# Reshaping a nanobody against an aryl-sulfate sulfotransferase

Our target is an aryl-sulfate sulfotransferase from Alphaproteobacteria, possibly just one domain of it: MQKRSIEIAGHRTSVSLEDSFWMALADYARLNGQTVNALVTEIDATRDGDTNLSSAIRQFLLAAARAGRLPLPAPAAD

Our starting binder is a 126-residue nanobody: QVQLVESGGGLVQAGDSLRLSCAASGRPVSDYNMGWFRQALGKEREFVAVILAYNGRTYYTDSVKGRFTISRDNAKNTVYLQMNSLKPEDTAVYYCARSYSFLLSKSLQEGGYDYWGQGTQVTVSS

This is the structural model for those sequences.
């Protein structure tokens, strides 16, 4: 679990995500020509009011992965 | 291959209701931002409504808020547009579309969609 400070609409907000979600978030932002801050800002603006931001980010990334919109990591060496 | 087939259009009178359906083949509609657009004669295609994949929230163009409702039935792999209190200004060909993006900002624009239905005509007489 990593906590990072993200600027959203001029305010700094603390976000805690597991490393694989930080990587996926960065990958999605890169694929869409956005910064991570811009992507998190869009997710924050569209999340349900009773869903915390970290949960909304994980839900977003899960939906993107299921739709094939995230790069797959290289398989782990056996 | 993805196919989107709209149905439910027709000729109605002002004040009437219609429900449009968009039957999708392939992957579940719940995995994508799904949108409705419309094009009136001589005008550009405009955004009407979208339902977001990741949380199911809905967004509408201002002229239809409170009258139109987008929804989906995952068991039927179908997206709906319930259109209440129809006005002559709602007359258009209505298109269902599937977005390549999960971003609301992309899904408000027709350029954010890579699969489109053939459209269904809605005509509202005064």
């Amino acid at each position: 679990m990593q906590k990072r400070s993200i600027e959203i609409a001029g305010h700094r907000t603390s976000v805690s995500l597991e490393d694989s979600f930080w990587m996926a978030l960065a990958d999605y932002a890169r694929l869409n020509g956005q910064t991570v801050n811009a992507l998190v800002t869009e997710i924050d603006a569209t999340r349900d009011g009773d869903t915390n931001l970290s949960s909304a980010i994980r839900q977003f990334l899960l939906a993107a992965a299921r739709a094939g919109r995230l790069p797959l990591p290289a398989p782990a060496a056996d | 291959q993805v196919q989107l087939v709209e149905s439910g259009g027709g000729l109605v009178q002002a004040g009437d209701s219609l429900r449009l359906s968009c039957a999708a083949s392939g992957r579940p509609v719940s995995d994508y931002n799904m949108g409705w657009f419309r094009q009136a004669l001589g005008k550009e295609r405009e955004f009407v409504a979208v339902i977001l994949a990741y949380n199911g929230r809905t967004y509408y163009t201002d002229s239809v808020k409170g009258r139109f409702t987008i929804s989906r039935d995952n068991a039927k792999n179908t997206v709906y547009l319930q259109m209440n209190s129809l006005k002559p200004e709602d007359t258009a060909v209505y298109y269902c579309a599937r977005s390549y993006s999960f971003l609301l900002s992309k899904s408000l624009q027709e350029g954010g969609y890579d699969y489109w239905g053939q459209g269904t005509q809605v005509t509202v007489s005064s």

The site is mostly helical. The nanobody's CDR2 meets target T46 and the adjoining loop residues R47 and D48. CDR3 lies across target Y28, E42 and F60 and reaches R69, while CDR1 touches target R66 and A67. Numbering runs sequentially along each chain, without an antibody scheme.

Every structure and outcome here is computed, and none is measured. We compare each mutant with the template, meaning the best design so far.

## Y100R and L103G

We begin in CDR3, where Y100 hydrogen-bonds through its backbone to target R69, and L103 packs against target Y28, N32, E42 and F60. The double mutant ranks lower.

R100 keeps the backbone bond but puts a positive charge beside R69, and G103 only grazes the target. Binder K106 gains a bond to the backbone of target N32. Repulsion, lost packing or both could explain the drop.

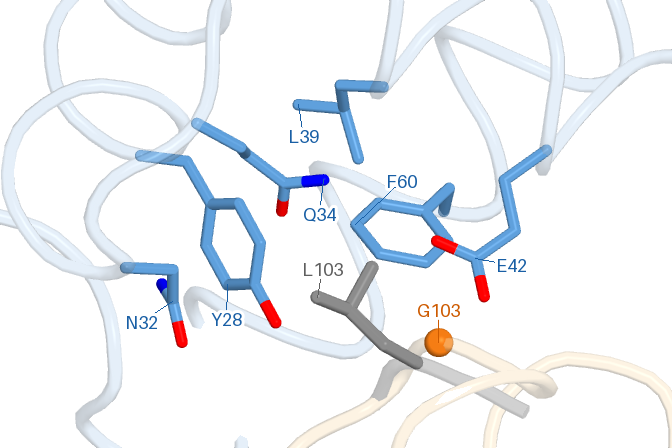
L103G beside target Y28, N32, E42 and F60, with the old side chain in gray, the new in orange and target residues in blue. Dashes in these pictures mark polar contacts in a single prediction; the text follows the consensus of the predictions, so the two can differ.

## L104T

Next door, L104 rests on target T46 and makes a backbone hydrogen bond to target E42. Threonine here is predicted to impair binding severely.

No reliable pose emerges. A shorter, polar, beta-branched side chain may cover T46 poorly or distort the loop.

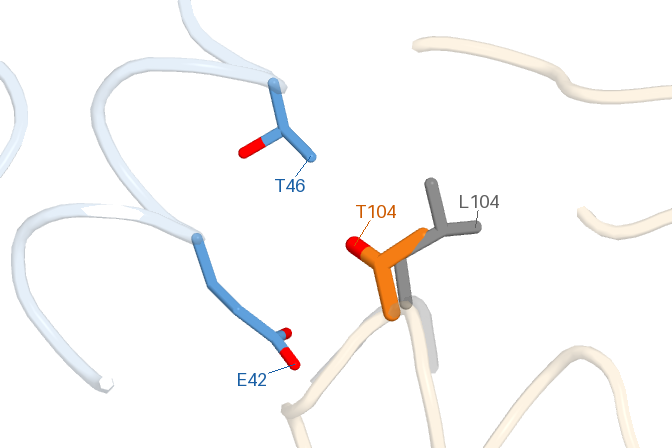
L104T with target E42 and T46.

## L52R

In CDR2, L52 also leans on target T46. Arginine is computed to be highly unfavorable.

The nanobody has no convincing placement, so we can only infer that a long, charged side chain fits badly where leucine supplies a nonpolar surface.

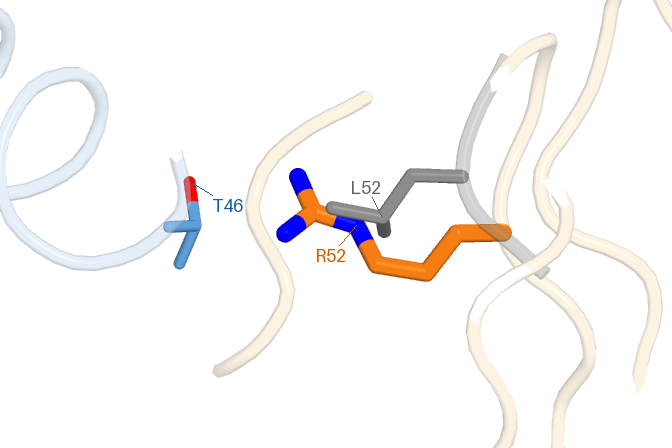
L52R with target T46.

## R27F

Over in CDR1, R27 hydrogen-bonds to the backbone of target R66. With phenylalanine, the mutant ranks about level with the template, which we keep.

F27 makes no consistent contact, suggesting that the original bond contributes little.

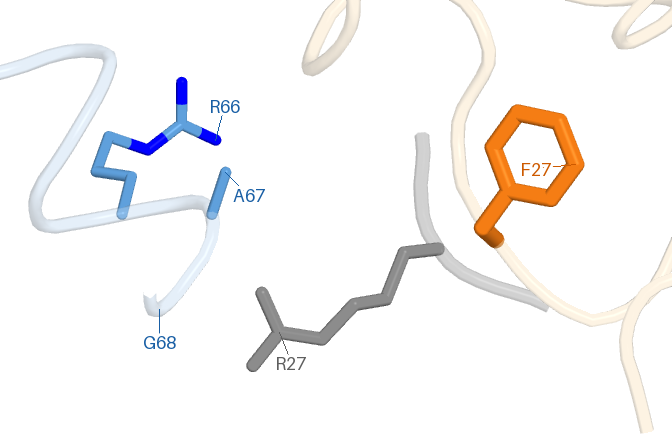
R27F near target R66, A67 and G68.

## N55G and Y100L

N55 in CDR2 bonds to the backbone of target T46, and Y100 uses its own backbone to bond to target R69. Together, these substitutions are far inferior by the score.

There is no dependable pose to inspect. Glycine removes a hydrogen-bonding amide, but we cannot separate its effect from that of the leucine.

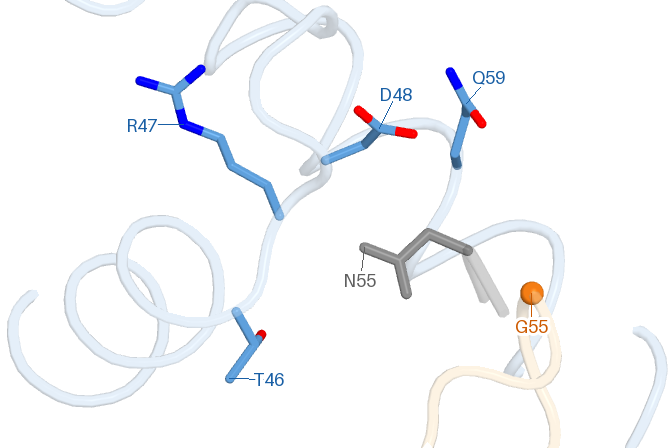
N55G near target T46, R47, D48 and Q59.

## D31T

D31 in CDR1 sits against target A67. Threonine is predicted to improve binding, and this mutant becomes the template.

T31 only brushes target A67 and R69, so the contacts do not explain the gain. Perhaps a neutral side chain is easier to accommodate beside alanine than a carboxylate.

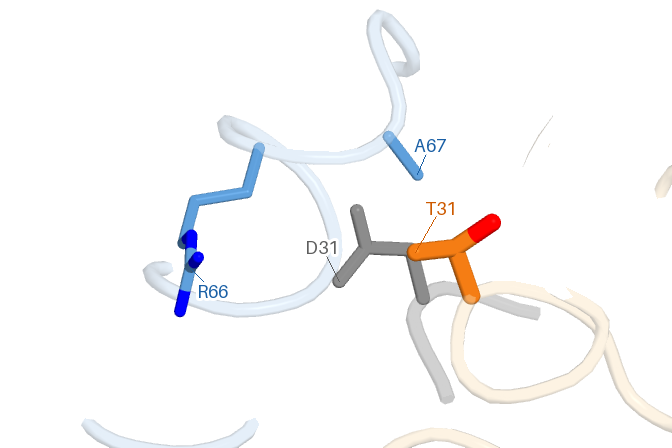
D31T with target R66 and A67.

## Y54L

Y54 in CDR2 hydrogen-bonds to target T46 and the backbones of I43 and R47, and packs on target F60. The leucine mutant ranks far lower.

Its pose is uncertain. Leucine preserves hydrophobic character but lacks the ring and hydroxyl, so nonpolar bulk alone seems insufficient.

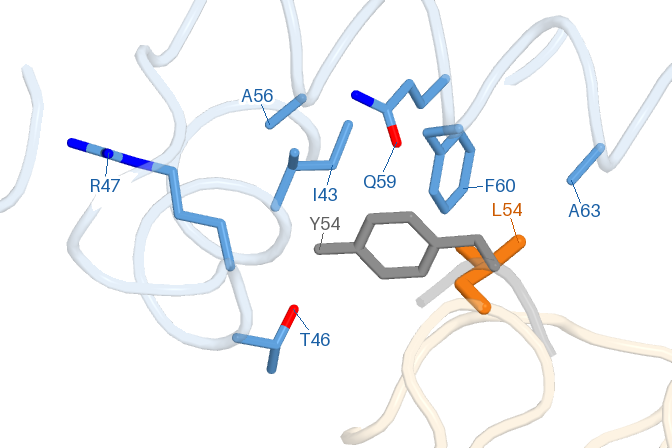
Y54L among target I43, T46, R47 and F60.

## Y59A and L103Q

Binder Y59 lightly touches target A45 and T46, while L103 lies against target Y28, N32, E42 and F60. This pair is computed to be strongly unfavorable.

The prediction yields no trustworthy complex. A polar amide may suit the aromatic patch poorly, though losing the tyrosine could matter too.

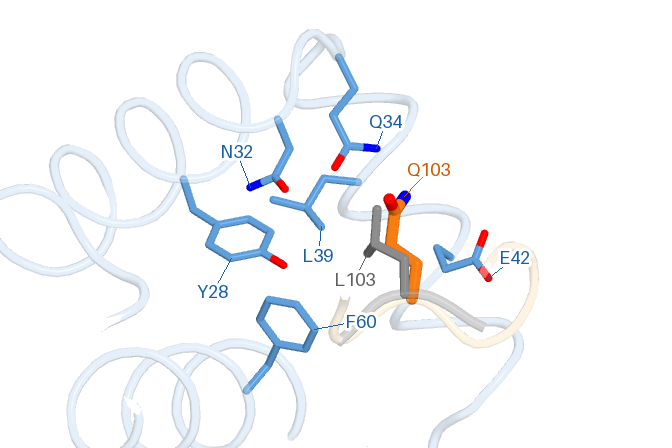
L103Q beside target Y28, N32, E42 and F60.

## Y54Q

We return to Y54, with its bonds to target I43, T46 and R47 and its packing on F60. Glutamine is predicted to impair binding sharply.

Again the pose is unresolved. Glutamine can hydrogen-bond and leucine can pack, yet neither stands in for tyrosine. The site probably needs a rigid ring that both packs and positions a polar group.

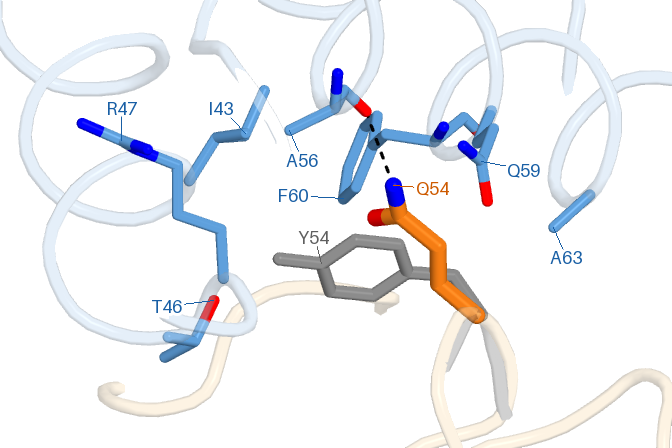
Y54Q among target I43, T46, R47 and F60.

## Y100N

Now Y100, whose backbone bonds to target R69, changes on its own. The asparagine mutant is superior by the score, and we carry it forward.

The backbone bond survives, and binder L103 gains contact with target Q34. The ring appears dispensable, and a small polar residue may let the loop settle better. The earlier arginine and leucine came with other substitutions, so they offer no clean comparison.

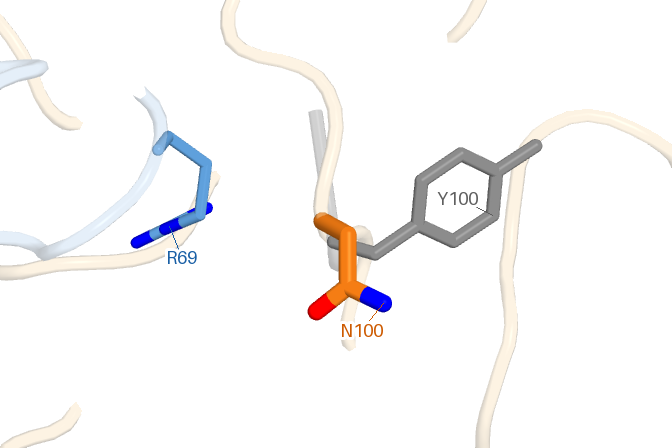
Y100N with target R69.

## Y32W and R57W

Binder Y32 packs on target R69. R57 in CDR2 bonds to the backbones of target T46 and R47 and forms a salt bridge with D48. With tryptophan at both positions, the mutant ranks much lower.

W32 just reaches target A67, and W57 packs on T46 without arginine's polar contacts. Binder Y54 gains contacts, but T31 and N100 lose their backbone bonds to target R69. The bulky rings may disturb both edges of the interface, and either could be responsible.

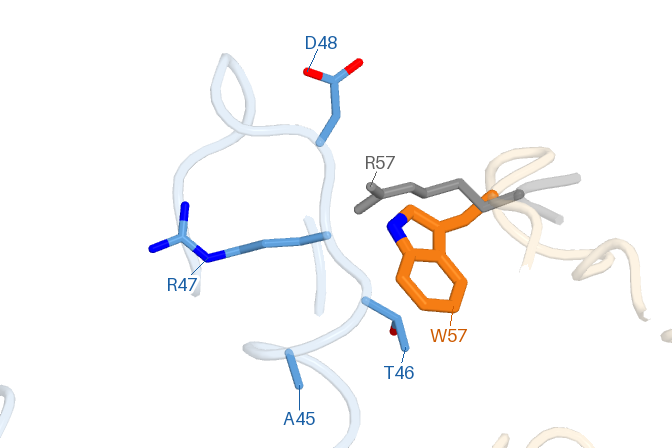
R57W near target T46, R47 and D48.

## F102E and K106R

In CDR3, F102 makes a backbone bond to target Y28 and packs on target F60, A63, A64, A67 and R69. K106 bonds to the backbone of target N32. The pair is computed to be favorable and enters the template.

E102 keeps the backbone bond, adds a side-chain bond to Y28 and forms a salt bridge with R69, while still packing on F60 and A64. R106 scarcely meets N32. Elsewhere, CDR1 trades contacts with target R69 for packing on R66 and A67. Charge pairing is a plausible reason for the gain, but neither substitution is tested alone.

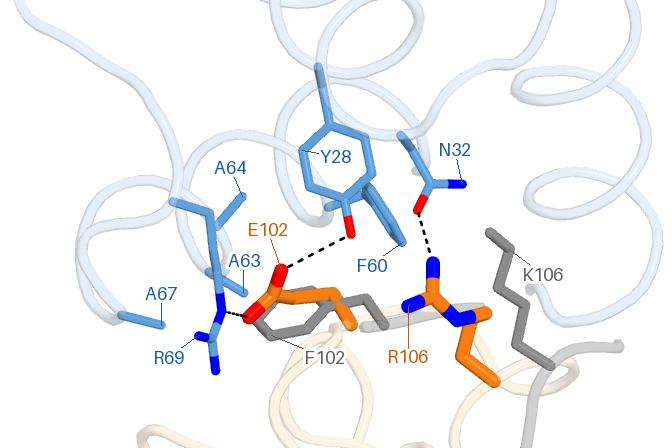
F102E and K106R with target Y28, N32, F60 and R69.

## N55I

Here we change only N55, which bonds to the backbone of target T46. Isoleucine is predicted to impair binding greatly.

I55 merely skims target T46, D48 and Q59. Binder Y54 picks up target A63 and R66, while T31 and Y32 lose their packing on the target. Without the amide's bond, the nanobody seems to shift.

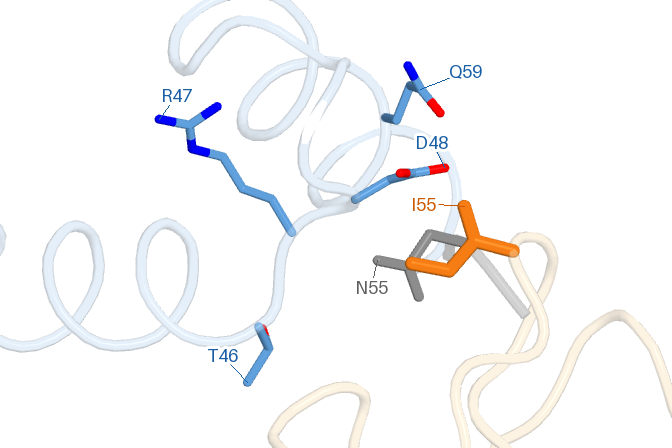
N55I near target T46, D48 and Q59.

## N55Y and Y59N

This mutant replaces N55, the partner of target T46's backbone, along with binder Y59, which grazes target A45 and T46. It is markedly inferior by the score.

Y55 packs on target T46, R47, A56 and Q59 and bonds to the backbone of A56, while N59 has no stable contact. Meanwhile, binder L52 loses T46, and Y54 loses its bonds to I43 and T46. The new ring may displace its neighbors, although the second substitution clouds that reading.

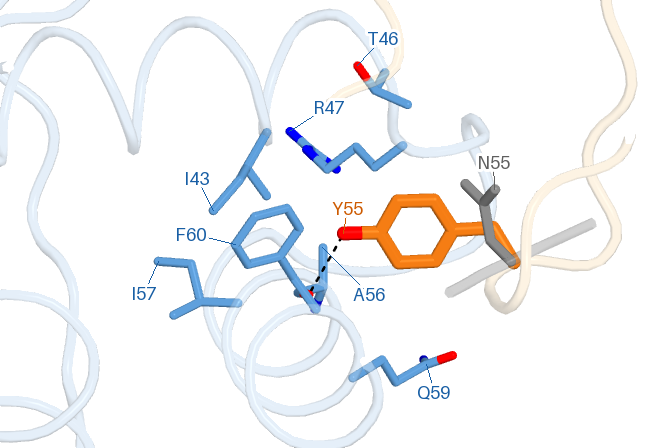
N55Y among target T46, R47, A56 and Q59.

## R57N

R57 bonds to the backbones of target T46 and R47 and pairs with the charge of D48. Asparagine leaves predicted binding essentially unchanged, and the template stays.

N57 bonds to D48 and the T46 backbone, and binder Y59 gains a bond and packing at T46. Neutral hydrogen bonds can apparently make up for the salt bridge.

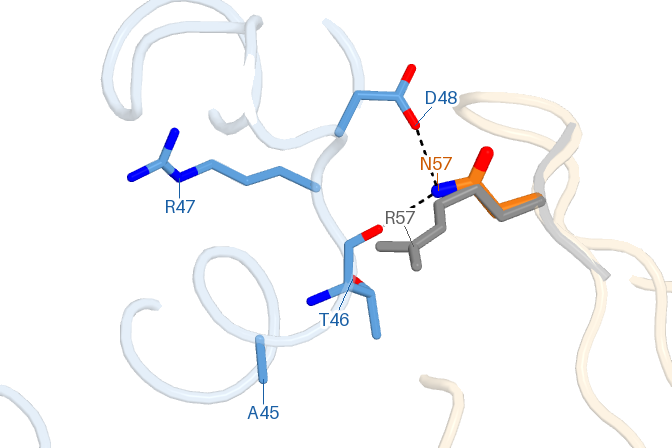
R57N near target T46, R47 and D48.

## L52Q

We revisit L52, packed against target T46. The glutamine mutant ranks far below the template.

Q52 hardly reaches T46, and binder Y54 loses its packing there and its bonds to the backbones of target I43 and R47. Together with the arginine result, this suggests that a compact nonpolar residue both covers T46 and supports Y54.

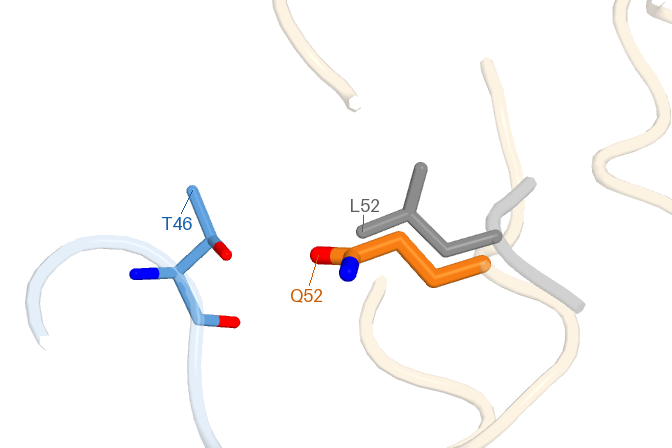
L52Q with target T46.

## The resulting design

The best design carries D31T, Y100N, F102E and K106R. It ranks far higher than the start, and its interface is predicted with confidence.

Its sequence is: QVQLVESGGGLVQAGDSLRLSCAASGRPVSTYNMGWFRQALGKEREFVAVILAYNGRTYYTDSVKGRFTISRDNAKNTVYLQMNSLKPEDTAVYYCARSNSELLSRSLQEGGYDYWGQGTQVTVSS

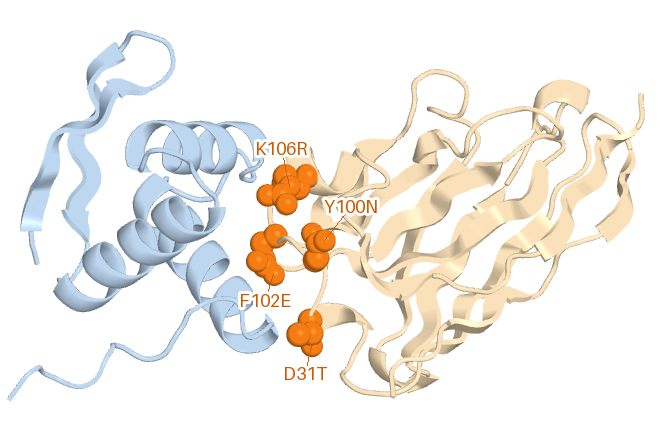
The final complex, with the target in pale blue, the binder in pale orange and the side chains that differ from the start as orange spheres.

## What this target wants

The predictions favor an interface built around target T46. They prefer leucines at binder positions 52 and 104 to cover it, asparagine at 55 to bond to its backbone, and tyrosine at 54 to combine hydrogen bonding with packing on target F60. Avoid polar replacements for those leucines, nonaromatic residues at 54 and a nonpolar one at 55.

In CDR3, the predictions favor a small, neutral, polar residue at 100. Glutamate at 102 complements target Y28 and R69, though its benefit is seen only alongside K106R. Binder S105 hydrogen-bonds to target E42, and L103 seems worth keeping against target Y28 and F60, on evidence from double mutants only.

At the edges, threonine is preferred to aspartate at binder position 31, position 27 tolerates phenylalanine, and 57 accepts arginine or asparagine facing target D48. Be wary of added bulk near the target's R47–D48 loop: new contacts there come with lower rankings when established ones are lost.